A tryptophan on a β-strand of the target, a DDE domain-containing protein from an unclassified Candidatus Bathyarchaeota archaeon, lay under the starting nanobody, flanked by a short loop and a helix. Every structure here was computed rather than measured, as was each judgment that a mutation strengthened, weakened or preserved binding.

Target: MPCSHEAVRLWVKKLGQVTVNVEAKHRRMVAVDETKVKADEWCYVWAAMDVDTREPLAVWVSWQRNILHAEAFLRRVLETCTNKPVILVDEGPWYPEALQALGLGWVHRTFGERNRVERWFRP

Starting nanobody: QVQLVESGGGLVQAGGSLRLSCTASGRTSSIYSMAWFRQAPGKEREFLATVHWGTGRTYYMDSVKGRFTISRDKGKNTVYLQMDSLKPEDTAVYYCTALVWDYPYNTYWGQGTQVTVSS

In silico complex, binder last:
Amino acid sequence: MPCSHEAVRLWVKKLGQVTVNVEAKHRRMVAVDETKVKADEWCYVWAAMDVDTREPLAVWVSWQRNILHAEAFLRRVLETCTNKPVILVDEGPWYPEALQALGLGWVHRTFGERNRVERWFRP
Amino acid sequence: QVQLVESGGGLVQAGGSLRLSCTASGRTSSIYSMAWFRQAPGKEREFLATVHWGTGRTYYMDSVKGRFTISRDKGKNTVYLQMDSLKPEDTAVYYCTALVWDYPYNTYWGQGTQVTVSS
């Protein structure tokens, strides 16, 4: 059953438009996160941001949170980088194996950090 | 809907080789990638390798790099896992998975095929 709620579709499209022409460049640290979004049904929106420039880099939408979605999403992030940045993540169990598969280093987000993706989607 | 059927499992001696196949059927035009997992008795599922469907680019976990090779045949909607230099600790049920754009992205799983590596 597709996640077809029009509001979710529109802001995913808007974020995709912002990220479609992102220039690949050296990036020190990239924050990634995912948040649960209600449309007709619940789904997950994954997003990435360059910590230094605040530039949104990539978006991914999925029915699950698992290593396959994480790996695919992180590959989209790497397309915006000329190097392998350090990835700033939460404690999701899907991240360590996906990061290892792509040869990426990571640090865990501390409580209260302002780079959380859910804050990007608040009205 | 996408259905995945694995084949090629069986009993093999340590040091031997085995080739697994997994064929996708149904709404297969939007496959993004396919992958292999395994689950040994009493353990959690372990991700092994993935192949991007469009480019054929592959990624491997360190535990199998150099011994296992993932490949795909787009014309047959089939992914393969060539397993060489098998060890008893490779004994597990092997699962095929597909990452598919199904409004939004979704994962599909096969029912698994048993691989048993004897000493």

Numbering ran sequentially along each chain, with no antibody scheme. The tryptophan, target W60, touched binder Y32, L99 and Y105. The backbone of Y105, in CDR3, paired with target V61 and W63, while framework F37 and F47 covered target I67. Each variant carried nanobody mutations and was compared with the parent, the best design up to then.

The predicted outcome of H52E+P104L+N106S was essentially no change in binding. In CDR2, E52 turned a glancing contact with target R75 into a salt bridge. In CDR3, L104 added target V8 and C43 to the proline's contacts, while S106 kept a hydrogen bond to target Q64 but left W63. Binder D102 and Y103 also lost backbone hydrogen bonds to W63, so gains and losses may have cancelled.

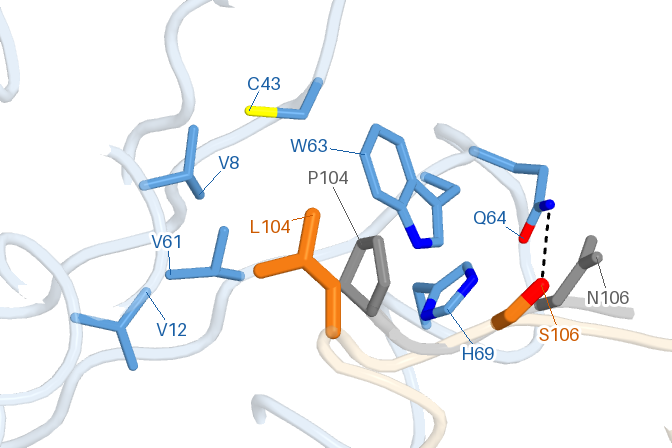
P104L and N106S near target C43, W63 and Q64, with old side chains gray, new ones orange and target residues blue. Here and below, any dashes link polar atoms that lie close in one sampled model; the description keeps to bonds found in a majority of the models.

Y59D+L99F+W101L appeared to leave predicted affinity far lower, with no reliable placement on the target. Y59, in CDR2, had rested on target A101 and L102, and L99 on W60, L68 and H69, while binder W101 only grazed V61. A charge against nonpolar residues or crowding by phenylalanine could have been responsible.

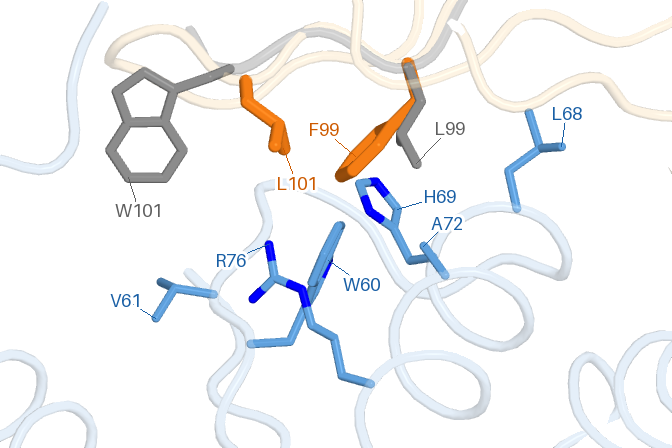
L99F and W101L laid onto the parent's pose, near target W60, V61 and L68.

P104S, when placed in the parent, shifted predicted binding sharply for the worse, and the complex became uncertain. The proline had lain along target V61, S62 and W63. Serine offered less nonpolar surface and more backbone freedom, either of which might have unsettled the neighboring strand pairing.

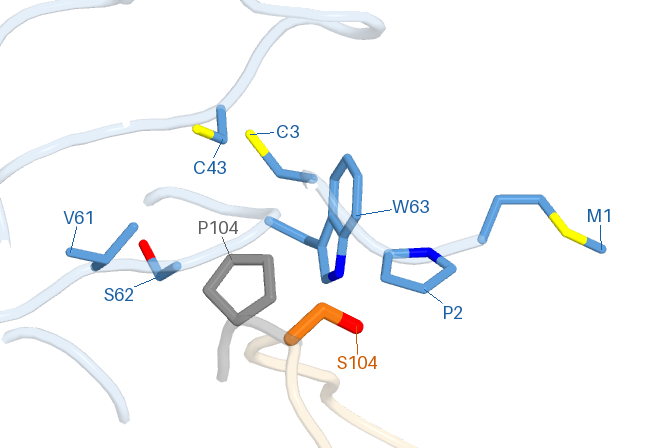
P104S laid onto the parent's pose, beside target V61, S62 and W63.

A quick pass on Y32E+Y105L suggested a heavy loss of binding, without a dependable model of the complex. Both tyrosines had touched target W60, with Y32 of CDR1 also meeting A72. Removing two rings around the tryptophan and introducing a charge may have been too much, though neither mutation was isolated.

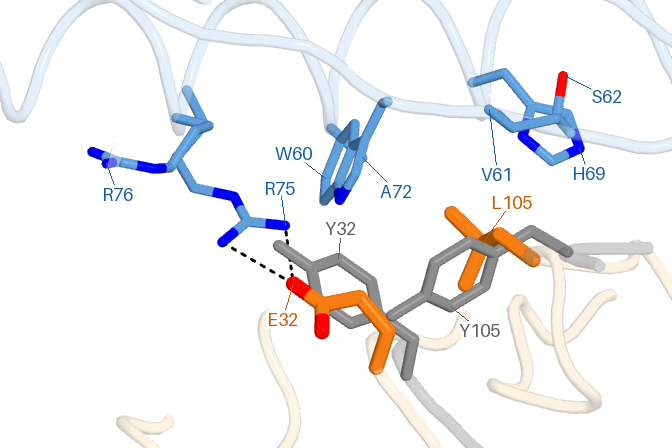
Y105L and Y32E near target W60, S62 and A72.

In mutant W101E+Y105S, predicted binding was enhanced, and this became the parent. Where tryptophan had contributed little, binder E101 lay against target W60 and formed a salt bridge with R76. S105 kept the backbone pairing with target V61 and W63, which needed no aromatic ring. Binder Y32 gained target R75 and Y103 gained V61, although D102 and Y103 lost their backbone bonds to W63. The new charge pair was a plausible source of the gain, perhaps given room by the serine.

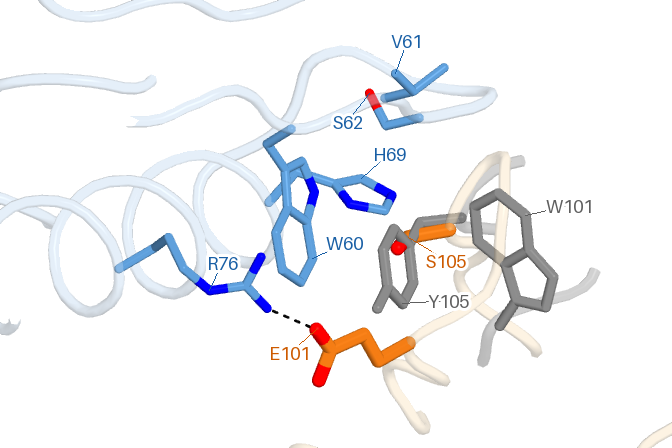
Y105S and W101E beside target W60, V61 and R76.

For T97A+Y103D+P104K, the computed outcome was a large loss, leaving no trustworthy arrangement. Binder T97 had only brushed target L68, but Y103 had covered V12 and V61, and P104 had reached C43 as well as V61 through W63. Two charges on that largely nonpolar patch seemed the likelier problem.

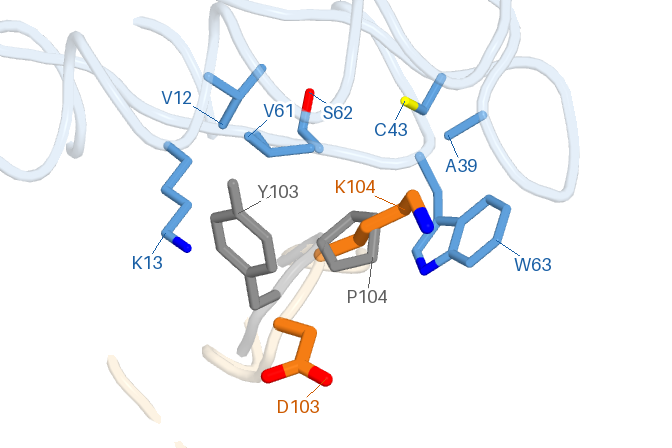
P104K and Y103D near target V12, C43 and V61.

It seemed that H52T+T55I+N106T left predicted affinity about where it was. T52 still touched target R75, position 55 made no persistent contact with either side chain, and T106 reproduced the asparagine's contact with target W63 and hydrogen bond to Q64. The parent was kept.

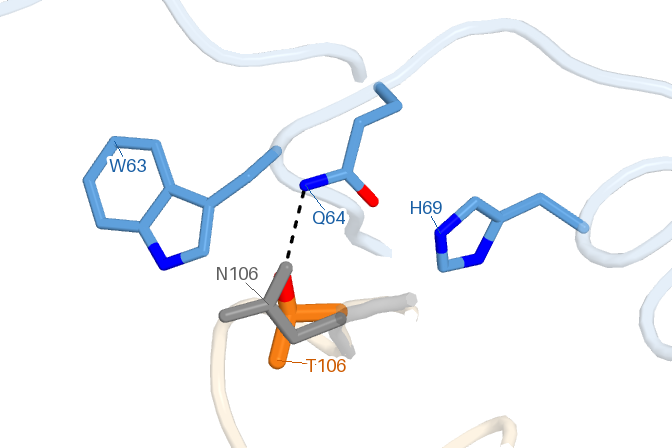
N106T beside target W63 and Q64.

Placed in the parent, P104T+S105R+N106F moved predicted binding strongly downward, and the nanobody could not be positioned reliably. The mutations replaced three consecutive residues running along target W60 to Q64. Losing the proline might have sufficed, but arginine also added bulk at the strand pairing, and phenylalanine could not make the side-chain hydrogen bond to Q64.

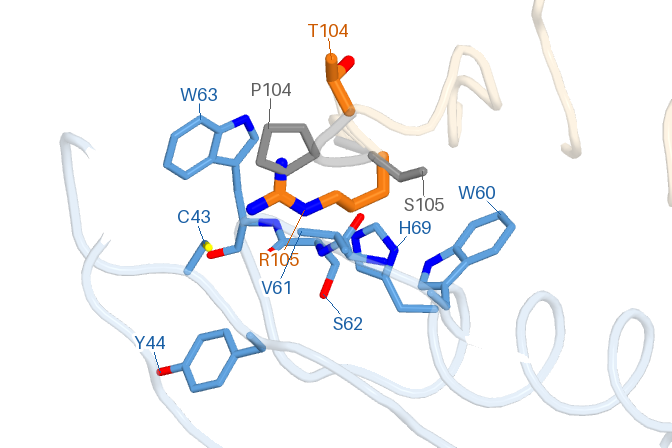
S105R and P104T laid onto the parent's pose, along target W60 to W63.

On a quick pass, L99V looked neutral for predicted binding and was not carried forward. The shorter valine kept target W60 and L68 but gave up H69. Elsewhere, binder F47, T50 and M61 picked up target A101, E71 and Q100, respectively, and binder R57 no longer sat close to the like charge of R75. The contacts did not explain why these shifts brought no benefit.

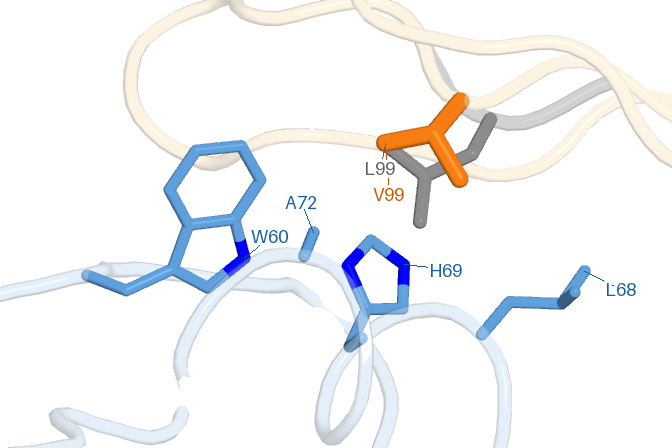
L99V among target W60, L68 and H69.

Mutant R57L+L99T had greatly diminished predicted binding and no convincing docked structure. Leucine removed the CDR2 positive charge near target R75, which in principle should have helped. Threonine, shaped much like the tolerated valine, put a hydroxyl where leucine had met target W60 and L68. That polarity was a reasonable suspect, though untested alone.

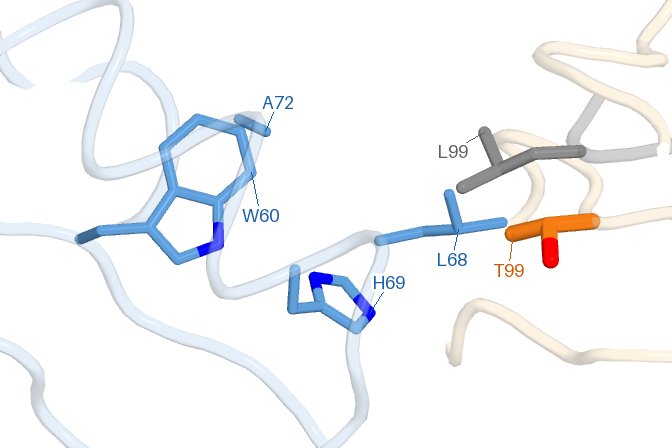
L99T near target W60, L68 and H69.

The outcome of S105M was a loss in modelled binding. Methionine retained the backbone pairing and spread over target W60, V61 and S62. However, binder E101 lost both W60 and its salt bridge to R76, and Y32 lost target R75. The longer side chain apparently gained its contacts at the expense of more useful ones.

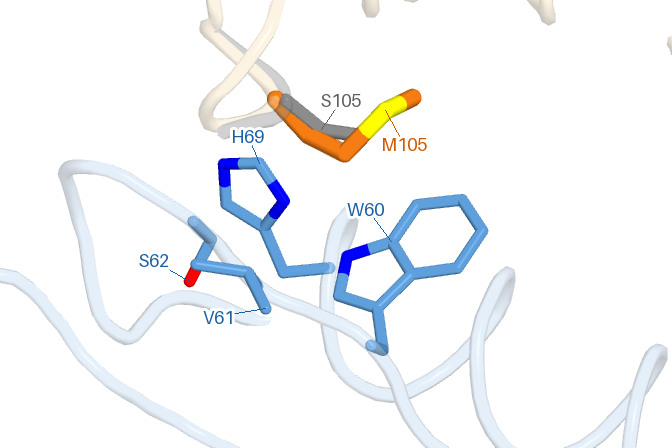
S105M against target W60, V61 and S62.

H52E+P104L+N106S, now on the parent carrying E101 and S105, appeared to leave predicted affinity lower. E52 again bridged to target R75, and S106 again left W63. L104 reached target H5 and V8 but lost S62, binder Y103 traded target V61 for R9, and Y32 lost R75. A previously neutral set thus became costly, possibly by drawing CDR3 off the strand.

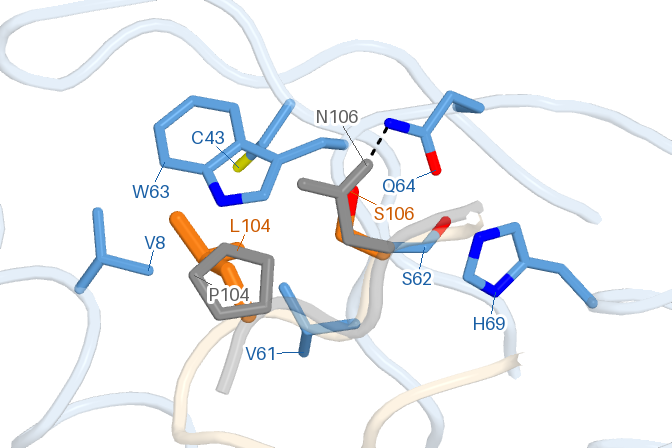
P104L and N106S near target V8, S62, W63 and Q64.

Introducing Y59L shifted predicted binding steeply downward, with no credible complex. The tyrosine had touched target A101, close to the polar E71 and Q100. Leucine's branched shape or lack of a hydroxyl may have suited that spot poorly, but the one known contact did not explain so large an effect.

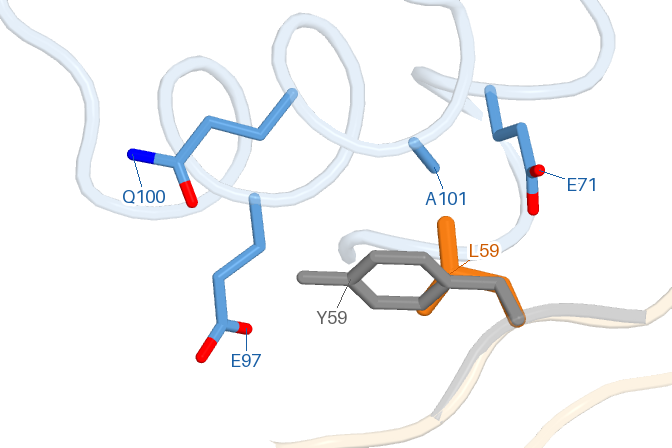
Y59L laid onto the parent's pose, near target E71, Q100 and A101.

A quick pass on R57W+Y59S+T107D suggested that it helped binding, and it became the parent. W57 replaced a likely repulsion from target R75 with a ring lying against that arginine. S59 still touched target A101, so tyrosine was not indispensable. In CDR3, D107 kept hydrogen bonds to target Q64 and N66 and contact with L68, but lost H69 and a further bond to Q64. Binder T50 and M61 gained target E71 and Q100, and S105 added a hydrogen bond to the V61 backbone. Relief of the repulsion was an attractive explanation, but the credit could not be divided.

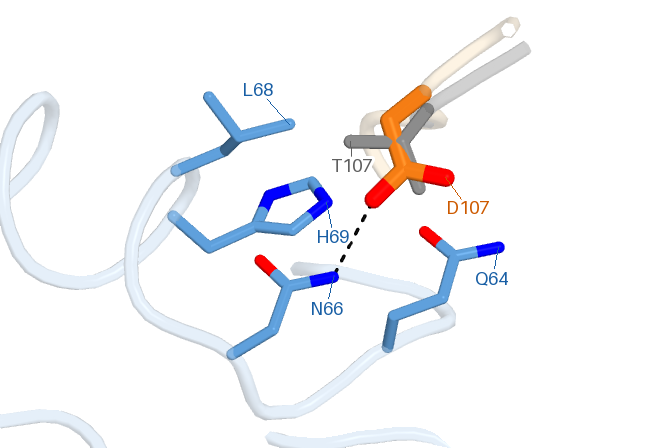
T107D beside target Q64, N66, L68 and H69.

In mutant L99V, made on this new parent, predicted binding was enhanced, and the valine was kept. Leucine had here touched target W60 and H69, whereas valine touched W60 and L68. New hydrogen bonds joined binder Y32 to the backbone of target A72, the W57 backbone to R75, and S59 to E71. The smaller side chain may have let the nanobody settle against the helix, a benefit that apparently depended on the preceding mutations.

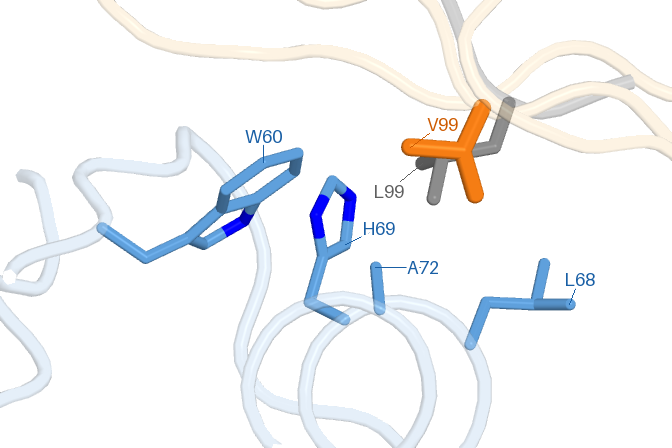
L99V among target W60, L68, H69 and A72.

That variant, R57W+Y59S+L99V+W101E+Y105S+T107D relative to the start, was the best overall, with a confidently modelled interface and far better predicted binding.

Final nanobody: QVQLVESGGGLVQAGGSLRLSCTASGRTSSIYSMAWFRQAPGKEREFLATVHWGTGWTSYMDSVKGRFTISRDKGKNTVYLQMDSLKPEDTAVYYCTAVVEDYPSNDYWGQGTQVTVSS

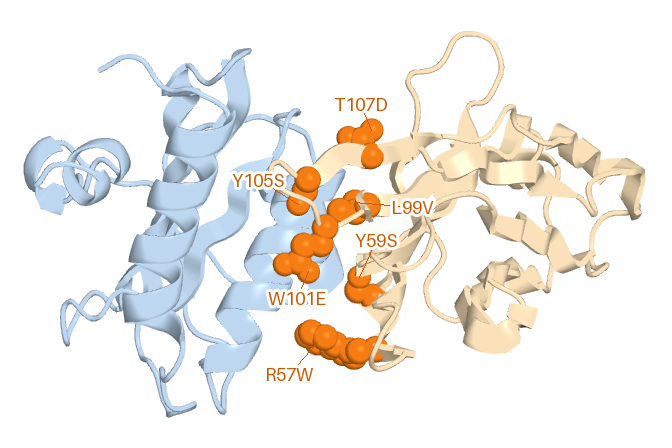
The final complex, with the target pale blue, the binder pale orange and side chains that differ from the start as orange spheres.

Against this target, the predictions favored a CDR3 backbone paired with target V61 and W63, with proline at binder position 104 and a small serine at 105. Target W60 and L68 suited a compact nonpolar side chain at binder 99, with Y32 beside W60 and the framework phenylalanines over I67. Target Q64 and N66 called for hydrogen-bonding residues at binder 106 and 107. Along the helix, the favored combinations offered glutamate at binder 101 for target R76, tryptophan at 57 for R75, and serine at 59 for E71 and R75.

The predictions argued against serine at binder 104, methionine at 105 and leucine at 59, each tested alone. More tentatively, they disfavored charges at 32, 103 and 104, and polar or aromatic residues at 99. Extra contacts were no guarantee of better predicted binding, and a neutral mutation was worth revisiting once the parent had changed.